Designing a minibinder for a DUF4258 domain-containing protein

How do you cover a greasy patch when its edges are lined with charges? That is the problem posed by this site on a DUF4258 domain-containing protein from Terriglobia. Exposed leucine, valine, proline and methionine side chains lie among mostly acidic neighbors, and a binder that displaces water there has to accommodate both kinds of chemistry. All the structures and binding effects here are computed, not measured.

Target sequence: MNRRLSKQEAQKLLRYCAENGVVEPHPHFLSALRDDGLDLLDAMPVLKSGIVYDEPEFDVRFRQWRYKVEGKESGGRWLMIVFTFRADDETLLITAYLKAAGGRRG

Starting minibinder, 90 residues: MINKEDLLKVLDIVEEEYSPGSERLQRVNKALKEVVKERVKSGKVTFEELKEASIEAVEGEPEKYRKRAGDLARIIKGFYNLYLKRKAAQ

Modelled complex:
Amino acid sequence: MNRRLSKQEAQKLLRYCAENGVVEPHPHFLSALRDDGLDLLDAMPVLKSGIVYDEPEFDVRFRQWRYKVEGKESGGRWLMIVFTFRADDETLLITAYLKAAGGRRG
Amino acid sequence: MINKEDLLKVLDIVEEEYSPGSERLQRVNKALKEVVKERVKSGKVTFEELKEASIEAVEGEPEKYRKRAGDLARIIKGFYNLYLKRKAAQ
């Protein structure tokens, strides 16, 4: 997908992909989760119920808009996931990292 | 309806590409493959059968993951659809 989505659009579409579409984890995303003692099952709550607070960022290297979603993973820690969309029903998870507790921004 | 042979190939892909570094996901994926092989007698799998297999595969996990059985089944179904799209594009 080449179009820039708003924060609210990206959040809604990500939830749709997680419930009805395709979630494709990039090897780097899986490696990042593993480094934090997490796996794909731990990330699912963030995809379904997380919040997109940050503005989209354009990645000039890959010519893609990237988004960030954050929320509690299965074990209760605050997880940030960087993602993009390959299609209207397909998200690619690029990387993830843990944030300090209460990582929301106003 | 899900083709059983294609579903098992998708579960092989999950095992090889998505589960490295996660013993839990490896165990769940292996259990799901065995349940599908043992319990589904036809060459086709209904979504309800996939969901039931997913629930059985996570029985040893904390309650929060058992509640996620529908999510697991939907993810696998989504990967199955992606697999079919890519296979047809060859």

At the start, the binder's helix 4 lays I75, F79 and L82 against target M44, P25 and V22, respectively, while Y18 in helix 1 meets target P25 and L30. Salt bridges surround them: binder R24 with target D39 and D42, binder D71 with target K48, binder K85 with target D89, and binder R86 with target E24. Each trial makes substitutions in the best binder so far, called the parent sequence.

1. S22K, binder against the target: a predicted regression from the parent sequence. This loop serine hydrogen-bonds to target D39. Lysine still lies against D39 but bonds to the backbone of target G37 and forms no salt bridge. The short hydroxyl seems better placed for this carboxylate than a long, flexible amine, and S22 stays.

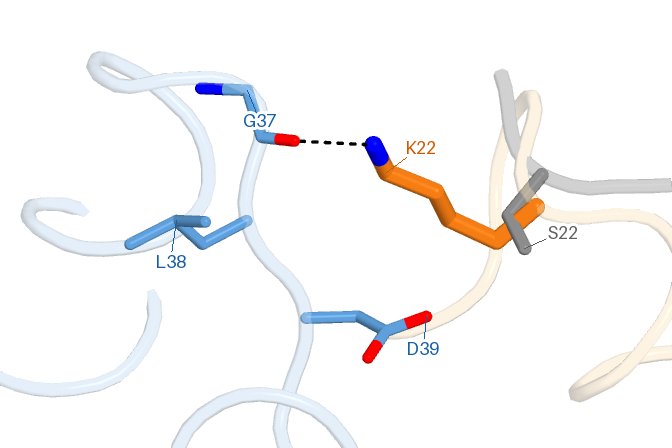
S22K near target G37, L38 and D39, with the old binder laid onto the new pose, the old side chain gray, the new one orange and target residues blue. Throughout, dashed lines are the polar contacts of just the one model drawn; the text follows the consensus of the predictions, so the two can differ.

2. Let's talk about L25A. It leaves predicted binding about the same. In helix 2, leucine and alanine alike only graze target D39, although binder S22 loses some packing against that residue. The leucine's bulk appears to add little here, and the parent sequence stands.

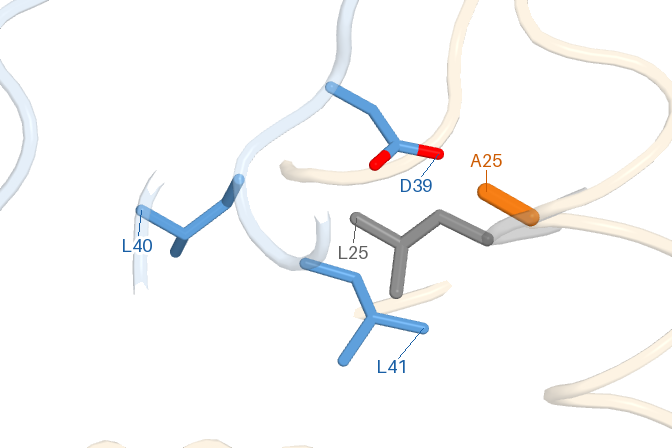
L25A beside target D39, L40 and L41.

3. The R24Y+G78L+L82W variant is compared with the parent sequence, and its modelled binding is judged worse. In helix 4, L78 reaches target A18, V23 and M44, and W82 spans target V22 and E24. In helix 2, however, Y24 keeps contact with target L41 while giving up the salt bridges to D39 and D42. Binder K85 also loses its bridge. The lost charge pairs may outweigh the added packing, though no substitution is isolated, and none is kept.

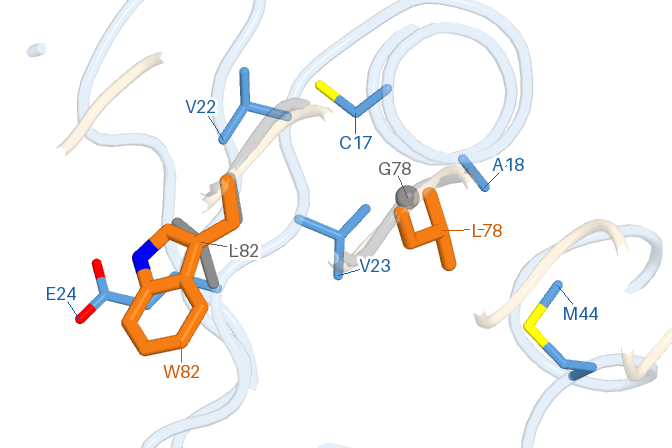
G78L+L82W near target A18, V22, V23, E24 and M44, with the old binder laid onto the new pose.

4. Binding after L25V+K64L+K85G is predicted to be much weaker. Beforehand, binder L25 and K64 only skim the target, while K85 pairs with target D89. Glycine cannot make that pair and might loosen helix 4, but the variant cannot be placed reliably on the target, so the cause is uncertain. The set is dropped.

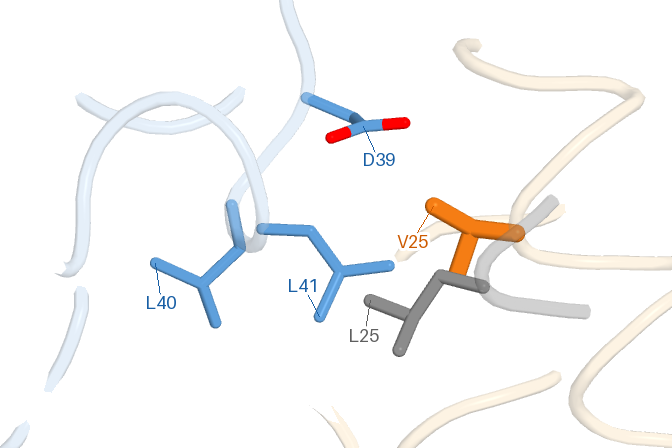
L25V with target D39, L40 and L41.

5. With R24F+K64L+L72F applied, binding is expected to be reduced. In helix 4, F72 makes fuller contact with target L41 than leucine does, and L64 finds no lasting partner. F24 also touches L41 but cannot pair with target D39 and D42. Both variants with an aromatic residue at binder position 24 fare worse, suggesting that its charge matters. The parent sequence is retained.

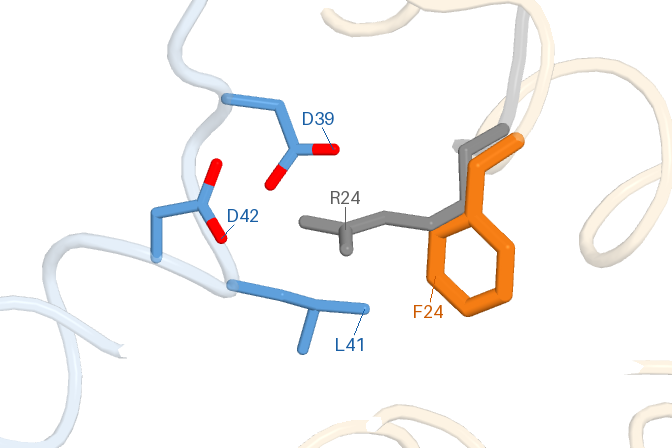
R24F beside target D39, L41 and D42.

6. Computed against the parent sequence, G70L comes out strongly positive for binding. Neither residue at this helix 4 position touches the target consistently, and binder K85 even loses its bridge to target D89, so contacts do not explain the gain. Leucine favors a helix much more than glycine does and may steady this one. G70L is carried forward.

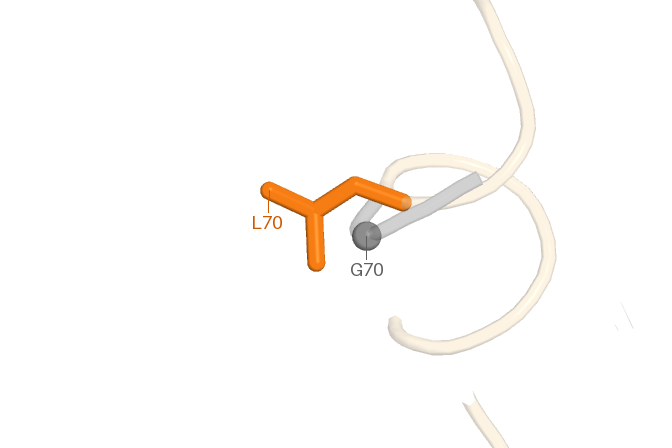
G70L, with no target residue close enough to be drawn.

7. S22K+R74Y+L82K, binder against the target: a large predicted regression. K22 gives up the hydrogen bond to target D39 and settles against target L30, near the like charge of R34. In helix 4, Y74 lies against target E19 and K48, and K82 pairs with target E24 while binder R86 loses that partner. One salt bridge thus replaces another. Given trial 1, S22K plausibly shares the blame, and all three are discarded.

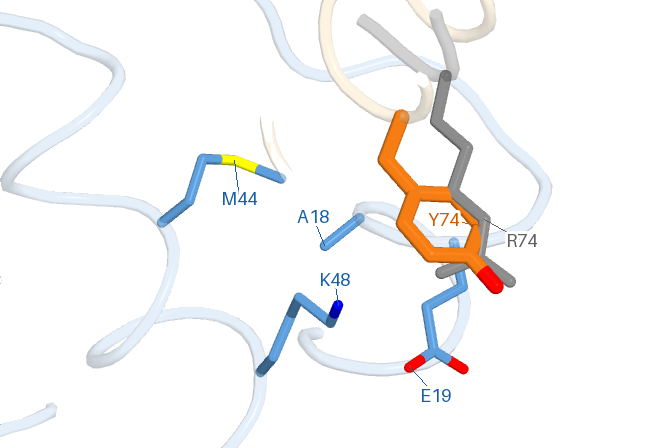
R74Y among target A18, E19, M44 and K48.

8. Let's talk about R74S. It makes little difference to predicted binding. Arginine rests against target E19 but also sits near the positive target K48, whereas serine hardly reaches either. Lost packing and relieved repulsion may cancel. Binder Y65 also loses its hydrogen bond to target D42, with no evident net cost. R74 stays.

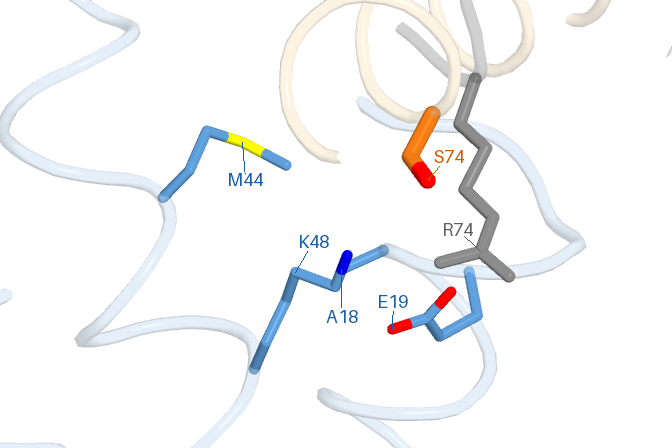
R74S among target A18, E19, M44 and K48.

9. The Y18H+Y65R+D71S variant is compared with the parent sequence, and its modelled binding is judged far worse. H18 keeps target L30 but loses P25. In helix 4, R65 lacks the tyrosine's contacts with target D42 and S74, and S71 keeps target M44 but loses the salt bridge to K48. Any of these losses could contribute, and the set is rejected.

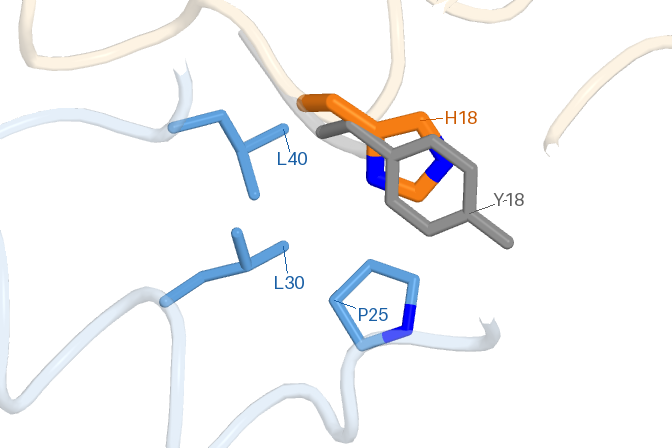
Y18H near target P25, L30 and L40.

10. Binding after Y18L+L25P+R74Q is predicted to be far weaker. The binder shifts: L18 meets target L40 and L41 instead of P25 and L30, binder position 25 loses contact, and binder R24 parts from target D39. Q74 still touches target E19. Proline lacks the backbone hydrogen-bond donor that a helix uses, so distortion of helix 2 is one plausible cause. Nothing is carried forward.

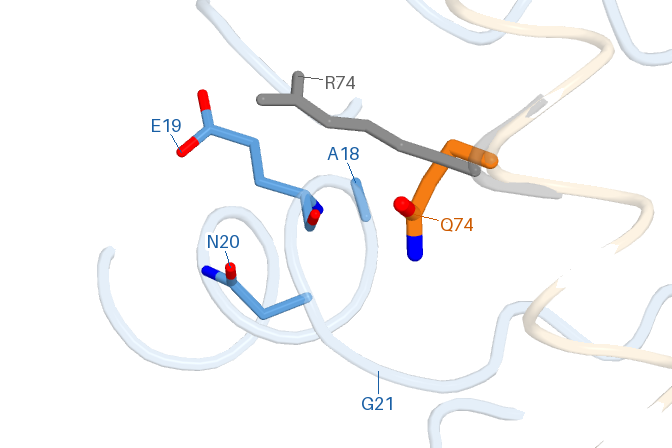
R74Q beside target A18, E19, N20 and G21.

11. With D71N+I75V+R86K applied, binding is expected to be sharply reduced. Three contacts along helix 4 thin out together. N71 offers target K48 a hydrogen bond in place of a salt bridge, the smaller V75 keeps target M44 but loses L40, and K86 scarcely reaches target E24. Their separate costs are unknown, and the parent sequence stands.

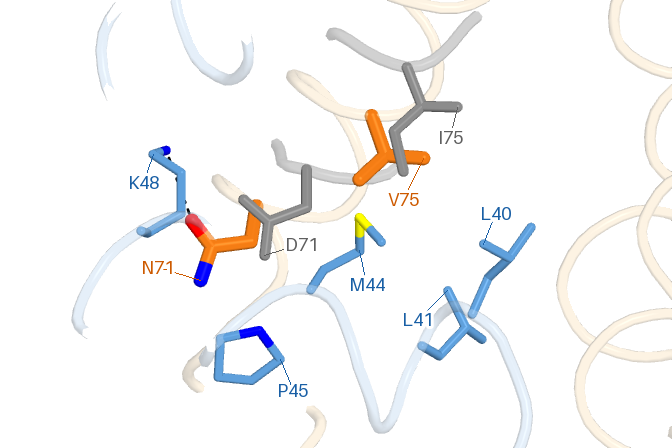
D71N+I75V facing target L40, L41, M44, P45 and K48.

12. Computed against the parent sequence, N81K comes out positive for binding. The asparagine in helix 4 has no regular partner, but lysine hydrogen-bonds to the backbone of target N20, probably thanks to its longer reach. Binder R24 and Y65 also gain contact with target L41. N81K joins G70L in the parent sequence.

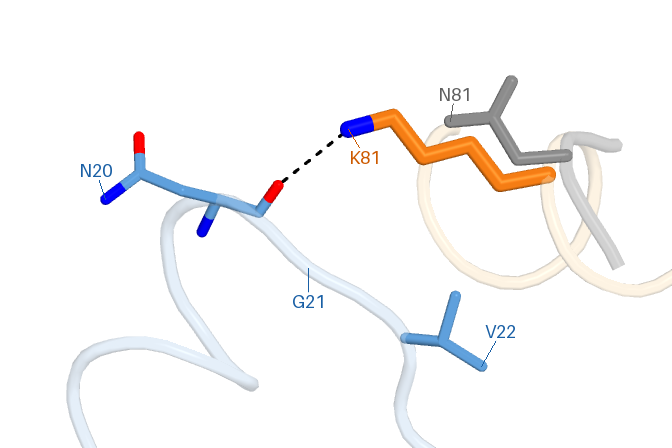
N81K near target N20, G21 and V22.

13. V35A+I75L+K85R, binder against the target: a predicted improvement. L75 keeps the isoleucine's contacts with target V23 and M44 and adds L40. R85, with its broad guanidinium group, bridges target D89 and E90, where the parent's lysine pairs only with E90. Position 35 in helix 2 stays off the interface. Better shape fit and extra charge pairing could both help, but the credit cannot be divided. All three are kept.

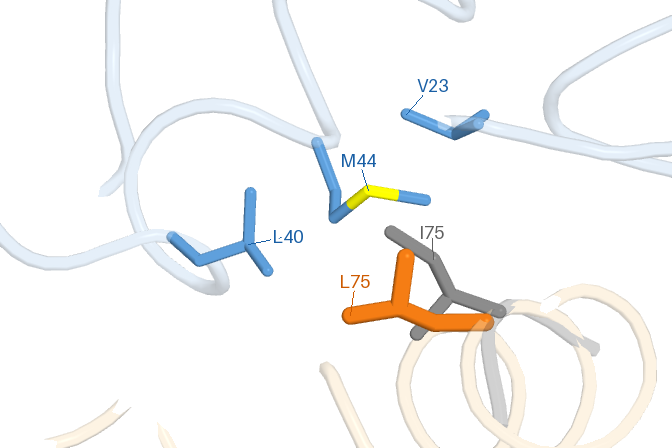
I75L against target V23, L40 and M44.

14. Let's talk about D71E. It hurts predicted binding. Glutamate retains the salt bridge to target K48 and the contact with M44, but its other packing moves from K48 to L41. Binder Y65 also loses target D39 and L41, while binder R68 gains a bridge to target D42. Since the charge is unchanged, the extra methylene probably disturbs the fit. D71 stays.

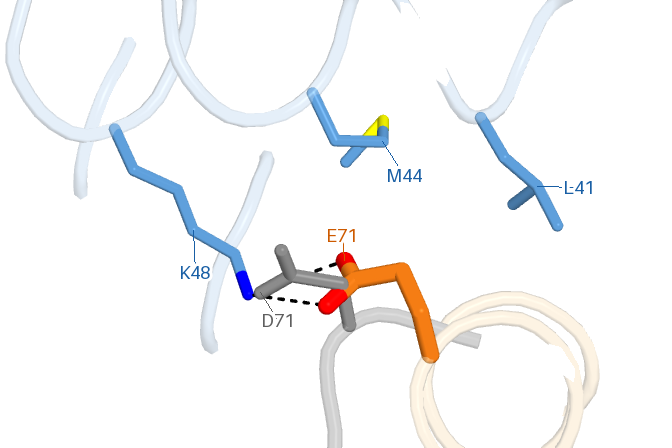
D71E beside target L41, M44 and K48.

15. The R86K variant is compared with the parent sequence, and its modelled binding is judged roughly equivalent. This time lysine preserves the salt bridge to target E24, and it avoids the arginine's close approach to the target's own R86. Binder Y65 again loses contacts. Either positive residue seems adequate provided it reaches E24, and the arginine is retained.

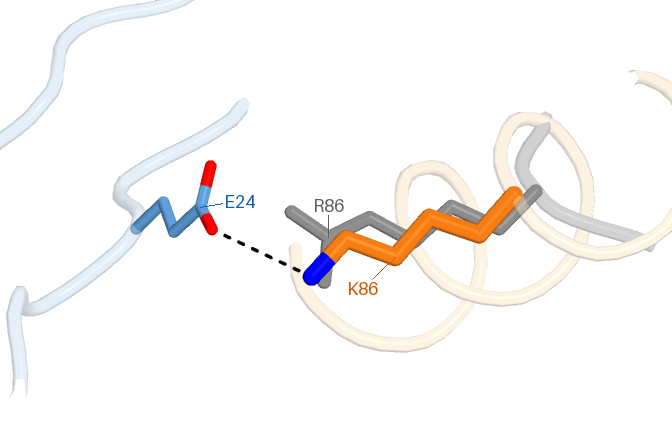
R86K next to target E24.

16. Binding after Y65K is predicted to be about the same. Tyrosine hydrogen-bonds to target D39 and leans against D39 and L41, while lysine makes no persistent contact. The tyrosine's interactions apparently contribute little, or are offset as binder L25 gains target L40. The substitution is not adopted.

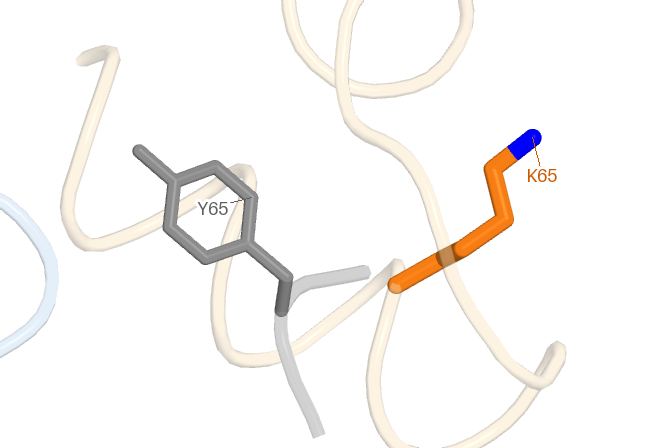
Y65K, with the old binder laid onto the new pose and no target residue close enough to be drawn.

The best design comes from trial 13. It carries V35A+G70L+I75L+N81K+K85R, has a confidently modelled interface, and is predicted to bind far better than the starting design.

Final sequence: MINKEDLLKVLDIVEEEYSPGSERLQRVNKALKEAVKERVKSGKVTFEELKEASIEAVEGEPEKYRKRALDLARLIKGFYKLYLRRKAAQ

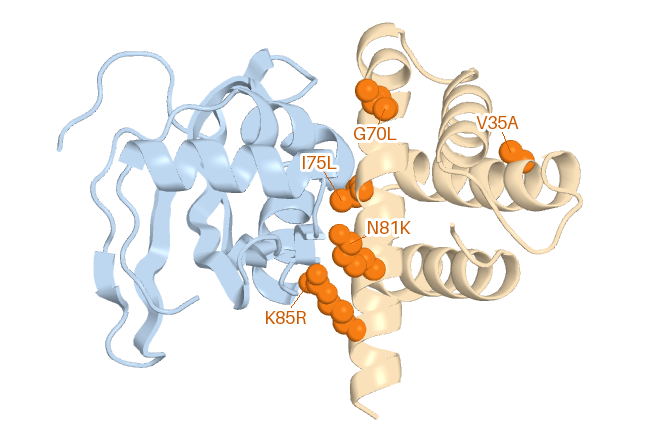
The whole final complex, with the target pale blue, the binder pale orange and side chains that differ from the start as orange spheres.

So what does this target want? The predictions favor a hydrophobic face on helix 4, with binder L75 against target V23, L40 and M44, binder F79 against target P25 and L40, and binder L82 against target V22. Binder Y18 extends that cover to target L30. Leucine is strongly preferred to glycine at binder position 70, perhaps because it supports the helix.

Around that face, they favor matched polar groups: a short hydrogen-bonding side chain at binder 22 for target D39, arginine at 24 for target D39 and D42, and aspartate at 71 for target K48. Further along helix 4, arginine at 85 suits target D89 and E90, and arginine or lysine at 86 suits target E24. Lysine is favored at 81, although in the final model it rests against target V22 instead of bonding to N20. Binder positions 25, 65 and 74 each tolerate the one substitution tried alone.

The predictions argue against lysine at binder 22 and glutamate at 71. Less directly, since the evidence comes from combined substitutions, they also discourage removing the charge at 24 or 71, replacing Y18, and putting proline or glycine into the helices that meet the target.